Q: What is the target, and where does the binder sit?

A: It is nucleoid-associated protein LA_4332 from Leptospiraceae. The binder, a nanobody, sits where the target's strands meet neighbouring helices. All structures and binding effects here are computed, not measured.

Q: The target sequence is MFDKIKNFSEILSNMGSFREKMEEVKKRIASIRVVGDAGAGMVTVTASGEGQITNVFINKQLFDADDNKMLEDLVMAATNDALKKAKEATAYEFQSASGGLDFSEISKMFGGKFG

The starting nanobody is EVQLVESGGGLVQAGDSLRLSCTASGRSISRSAFAWFRQAPGKEREFVSVIMTLNGLPDYADSVRGRFSISADSAKNTVYLQMNSLKPEDTAVYYCAVSLRPYILPNDLQKSMDHWGQGTQVTVSS

Numbering runs sequentially along each chain, with no antibody scheme. Each trial changes the best binder so far, the parent. Do R31→H, M52→W and Y103→W together weaken or strengthen binding?

A: They greatly weaken predicted binding. In the parent, R31 in CDR1 forms a salt bridge with target D37, M52 in CDR2 rests on target V35, and Y103 in CDR3 nestles among target I32, V34, A89 and E93. The tryptophans may be too bulky, but the variant has no reliable pose to inspect.

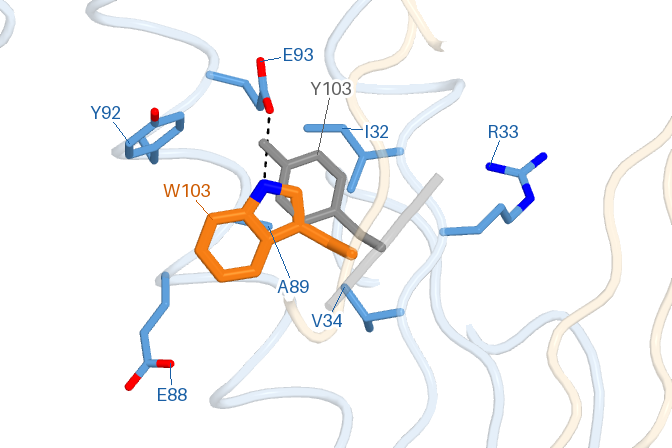
Y103→W is shown near target I32, V34, A89 and E93, with the old side chain gray, the new one orange and target residues blue. Here and below, any dashes link polar atoms that lie close in one sampled model; the discussion ignores those that don't recur across predictions.

Q: What happens with L54→D, I104→Y and P106→E?

A: Predicted binding gets much weaker, with no convincing placement. The parent's L54 lies against target V35 and D37, so aspartate could bring like charges together. I104 makes a backbone hydrogen bond with target R33 and P106 touches target S31, so those changes may contribute too.

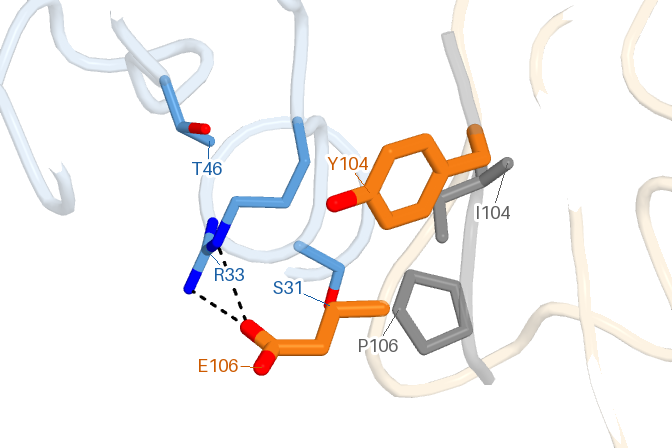
I104→Y and P106→E are shown with target S31, R33 and T46.

Q: How does binding shift, if at all, with M52→Y and P102→F?

A: It shifts downward in the prediction, and the pose becomes uncertain. Tyrosine may fit poorly against target V35. P102 only grazes target V34, but proline restricts the backbone and may help shape CDR3.

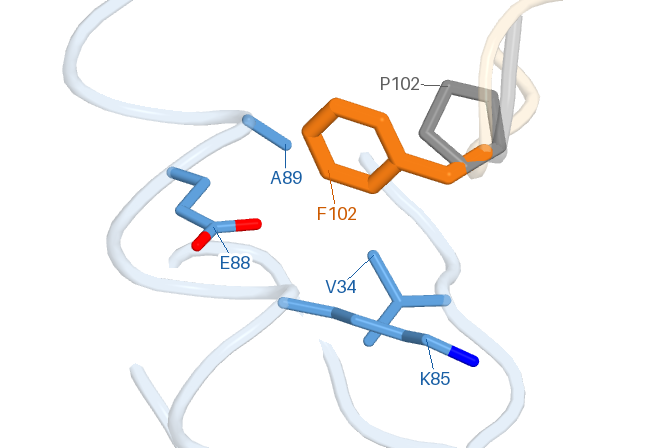
P102→F is shown with target V34, K85, E88 and A89.

Q: Is binding lower or higher after L54→T and Y103→F?

A: Far lower, as modelled, with no dependable pose. Phenylalanine lacks the hydroxyl that likely makes Y103's hydrogen bond to target E93, while threonine offers target V35 less nonpolar surface than leucine. Either loss could matter.

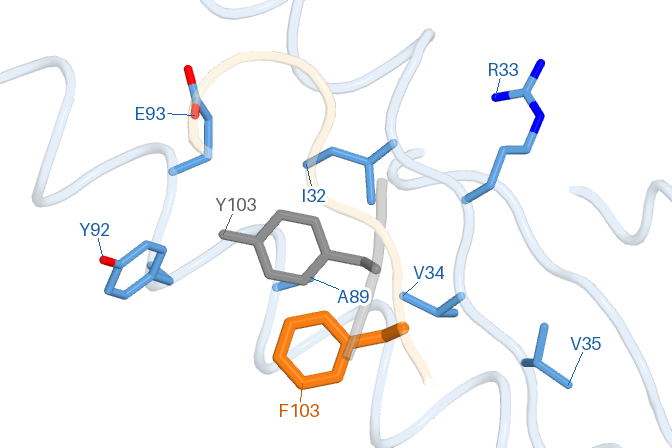
Y103→F is shown with target I32, V34, A89 and E93.

Q: Do N55→I and D59→I weaken or strengthen the association?

A: They are predicted to weaken it sharply. The binder's N55 touches target V35 and T44 and hydrogen-bonds to target T46, while D59 just reaches target R33. Isoleucine side chains cannot serve those polar partners, a plausible cause, though the variant cannot be placed with confidence.

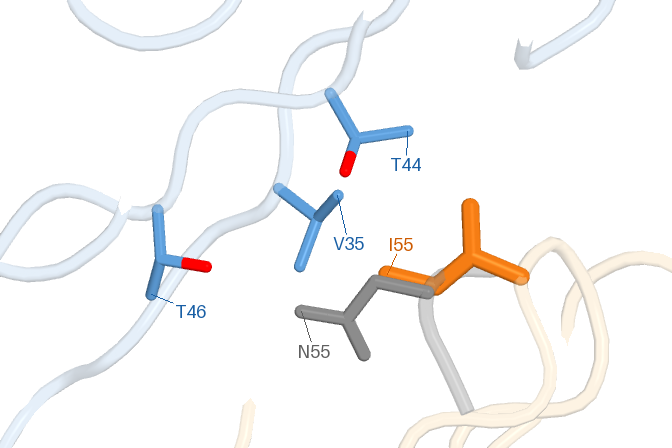
N55→I is shown with target V35, T44 and T46.

Q: What happens if we go with L105→I, P106→E and N107→S?

A: Predicted binding improves, and this becomes the parent. I105 keeps leucine's contacts with target R28 and E93 but loses target I32. Where proline simply rested on target S31, E106 adds a backbone hydrogen bond to it and a salt bridge with target R33. S107 hydrogen-bonds to target S31, which asparagine hardly reached.

Replacing proline frees a backbone NH, which may help, but no change is isolated here. P106→E also appears in the much poorer second trial, so its company matters.

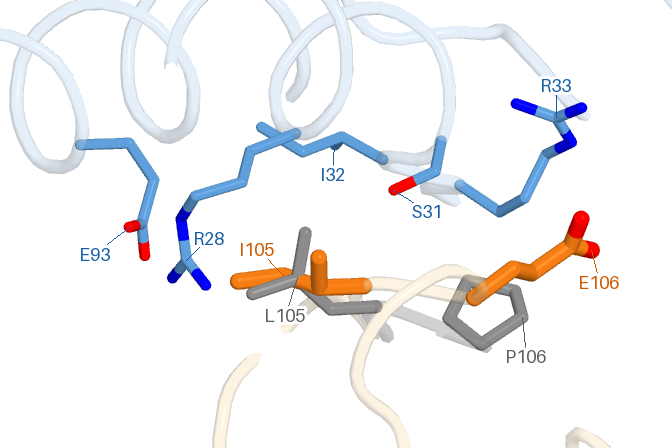
L105→I and P106→E are shown with target R28, S31, I32, R33 and E93.

Q: How does binding shift with I105→N and E106→P?

A: Computed binding shifts far downward, leaving no trustworthy pose. Proline removes the charge that pairs with target R33 and the backbone NH available to target S31. Asparagine is probably also a poor substitute where isoleucine packs along target R28 and E93.

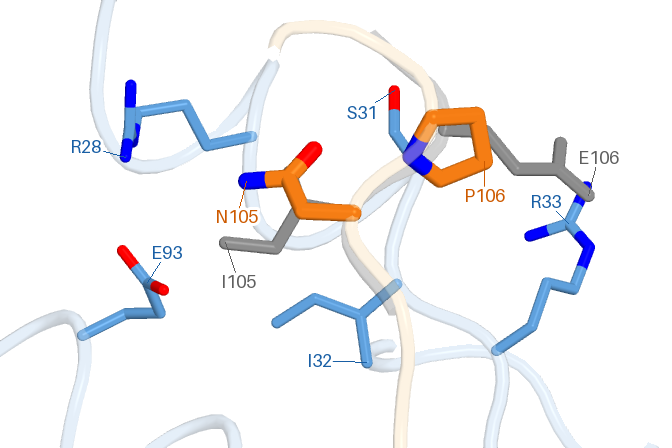
I105→N and E106→P are shown with target R28, S31, R33 and E93.

Q: Is binding lower or higher after M52→L, P102→L and S107→F?

A: Much lower, by prediction, and the placement is unclear. Phenylalanine cannot reproduce S107's side-chain hydrogen bond to target S31. The leucines may also disturb the fit near target V34 and V35.

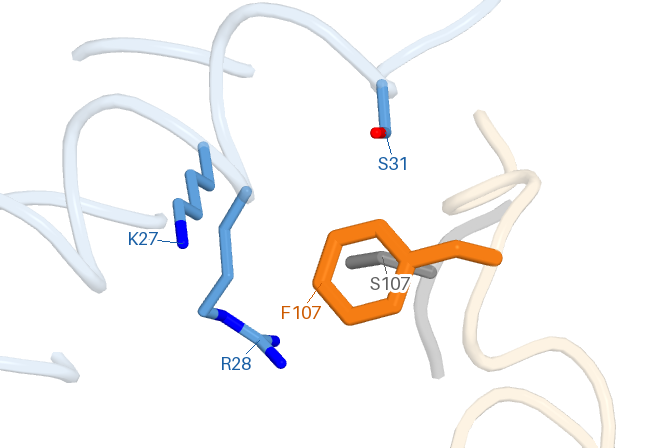
S107→F is shown with target K27, R28 and S31.

Q: Do E106→T and S107→T weaken or strengthen binding?

A: Neither, in the prediction, so the parent stays. T106 loses the salt bridge with target R33 but keeps the backbone bond to target S31 and adds a side-chain bond to it. T107, like serine, also hydrogen-bonds there. This suggests the salt bridge is dispensable when target S31 is well engaged.

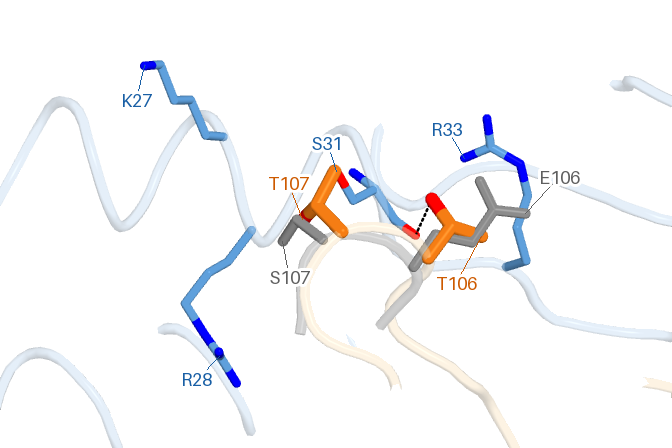
E106→T and S107→T are shown with target K27, R28, S31 and R33.

Q: What happens with M52→F and L54→I?

A: Predicted binding is roughly unchanged, and the parent stays. F52 keeps target V35 and adds target R33, while I54 keeps target V35 and D37 and adds target G41. The binder's N55 trades packing against target V35 for a hydrogen bond to target T44. The strands seem to tolerate this nonpolar pair, though extra contacts bring no clear gain.

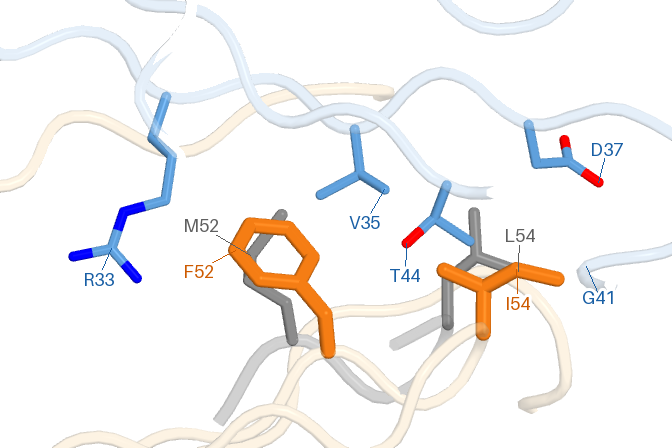
M52→F and L54→I are shown with target R33, V35, D37, G41 and T44.

Q: Can you tell me how binding shifts with Y103→Q and I105→K?

A: Steeply downward, as computed, with no settled pose. Glutamine gives up the ring that lies between target I32, V34 and A89. Lysine could pair with target E93, but may instead be repelled by target R28.

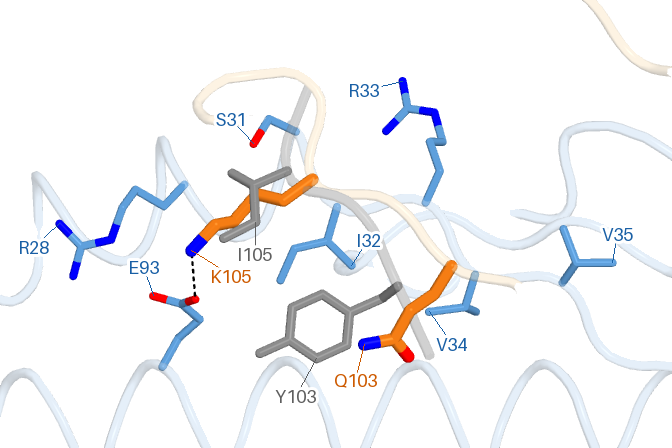
Y103→Q and I105→K are shown with target R28, I32, V34 and E93.

Q: Is binding lower or higher after I104→N and E106→Q?

A: It is predicted to be far lower, without a reliable pose. Glutamine cannot form the salt bridge with target R33, but neither can the tolerated threonine. That casts suspicion on I104→N: isoleucine packs against target R33 and may steady their backbone hydrogen bond.

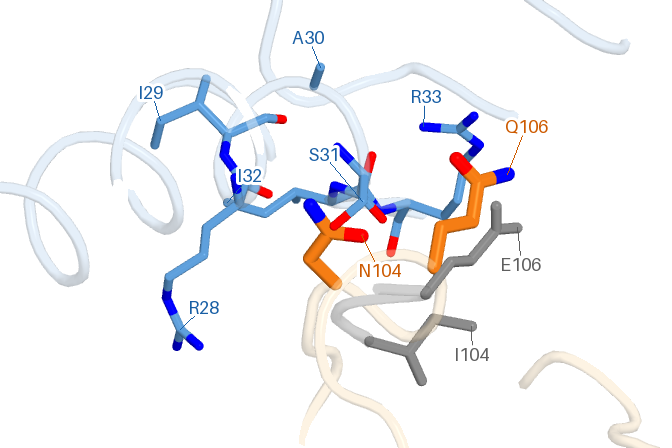
I104→N and E106→Q are laid onto the parent's pose beside target S31, I32 and R33.

Q: Do L54→R, L57→D and I105→K weaken or strengthen the association?

A: They weaken the modelled association greatly, and the placement is uncertain. In the parent, L54 meets target V35 and D37, L57 meets the target's N55, and I105 meets target R28 and E93. All become charged, and shielding charges from water may cost more than any new pairing repays.

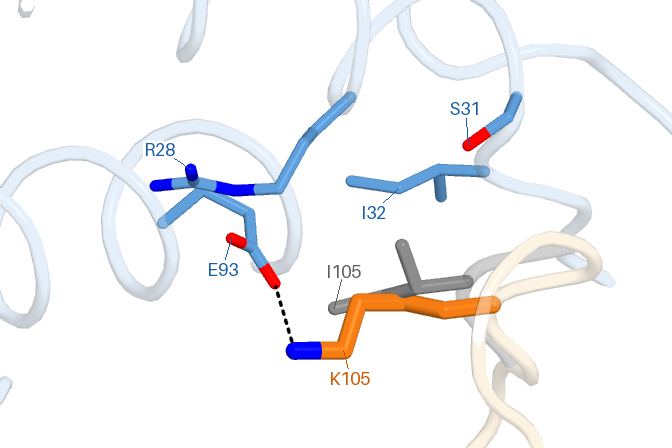
I105→K is shown with target R28, S31, I32 and E93.

Q: What happens if we go with M52→F and L109→P?

A: Predicted binding improves, giving a new parent. F52 spreads across target R33, V34 and V35, where methionine met only V35. The binder's R101 and Y103 both gain packing against target Y92. In exchange, R101 loses its salt bridge with target E93, Y103 leaves target V34, and L54 leaves target V35.

Position 109 makes no lasting target contact before or after, so proline may act through loop shape. M52→F brings no gain alongside L54→I, so the ring cannot take sole credit.

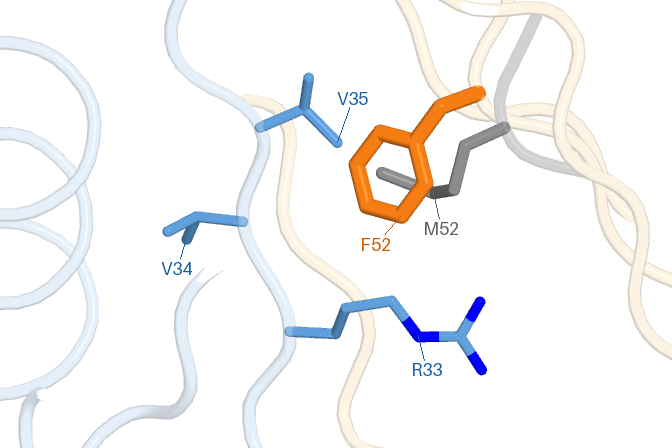
M52→F is shown with target R33, V34 and V35.

Q: How does binding shift with P102→L, P109→V and K111→G?

A: It shifts downward, as predicted by the model. L102 only brushes the target, as proline did, and V109 stays clear. Glycine removes K111's positive charge near target R28, but also its packing there. Elsewhere, F52 loses target V34 and R101 loses target Y92, while Y103 regains target V34 and CDR2 gains contacts with target T44. These mixed contacts don't settle the cause; replacing prolines and adding glycine may loosen CDR3.

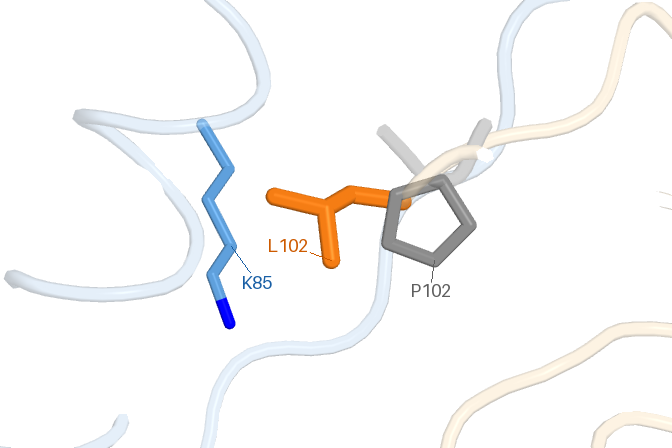
P102→L is shown with target K85.

Q: Is binding lower or higher after R31→Y and I104→Q?

A: Much lower in the prediction, with no convincing pose. Tyrosine removes a like charge near target K85 but forfeits the salt bridge with target D37. Glutamine could in principle keep I104's backbone bond to target R33, yet may hold the extended shape less well than branched isoleucine.

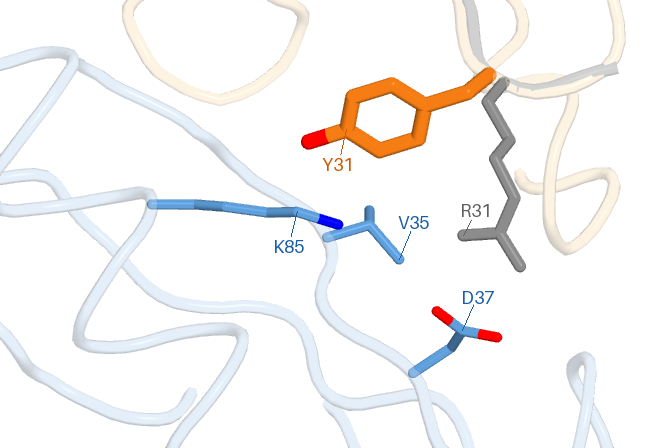
R31→Y is laid onto the parent's pose beside target V35, D37 and K85.

Q: Do R31→K, F52→S and L54→F weaken or strengthen binding?

A: They weaken computed binding severely, and no dependable pose emerges. Serine is too small to replace the ring over target R33, V34 and V35. Near target D37, phenylalanine may be crowded, and lysine keeps arginine's charge without its reach.

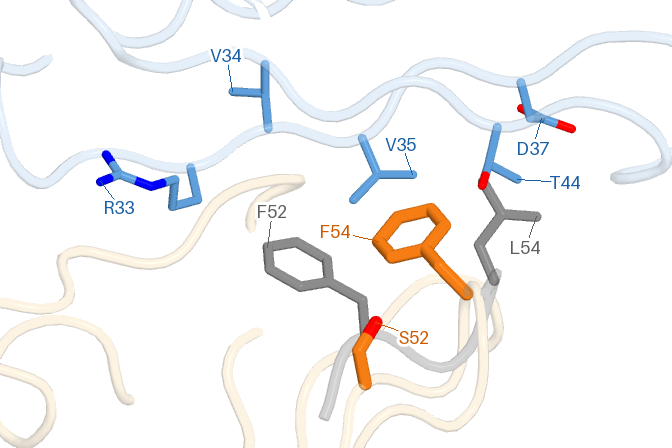
F52→S and L54→F are shown with target R33, V34, V35, D37 and T44.

Q: Which design is best overall?

A: The one from trial 14, carrying M52→F, L105→I, P106→E, N107→S and L109→P. It is predicted to bind far better than the start, with moderate confidence in its interface.

Its sequence is EVQLVESGGGLVQAGDSLRLSCTASGRSISRSAFAWFRQAPGKEREFVSVIFTLNGLPDYADSVRGRFSISADSAKNTVYLQMNSLKPEDTAVYYCAVSLRPYIIESDPQKSMDHWGQGTQVTVSS

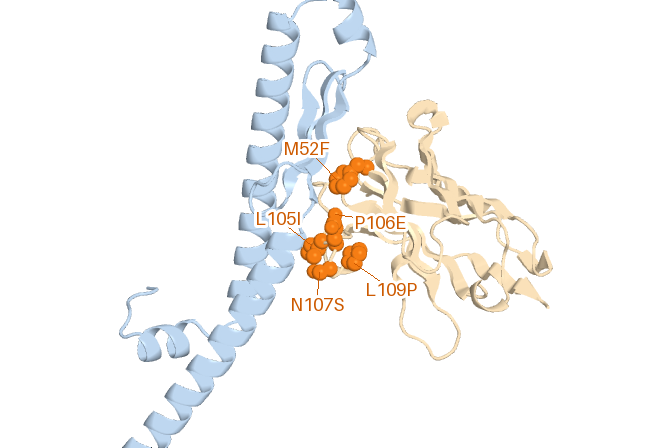
The final complex shows the target in pale blue and the binder in pale orange, with side chains that differ from the start as orange spheres.

Q: What does this target want from a binder?

A: The predictions favor a CDR3 that pairs its backbone with the target's, through I104 to target R33 and position 106 to target S31. Glutamate and serine at 106 and 107 suit this edge, as do paired threonines. Y103 supplies a ring against target I32, A89 and Y92 and a hydrogen bond to target E93, while I105 supplies nonpolar packing along target R28 and E93. Prolines at 102 and 109 may brace the loop.

Across the strands, they favor nonpolar residues at binder positions 52, 54 and 57, with F52 covering target R33 to V35, and polar N55 by target T44. The binder's R31 pairs with target D37, and its D59 with target R33.

They disfavor variants with charges at 54, 57 or 105, polar replacements for I104 or I105, or loss of Y103. Because every trial combines changes, these preferences for single positions remain inferences.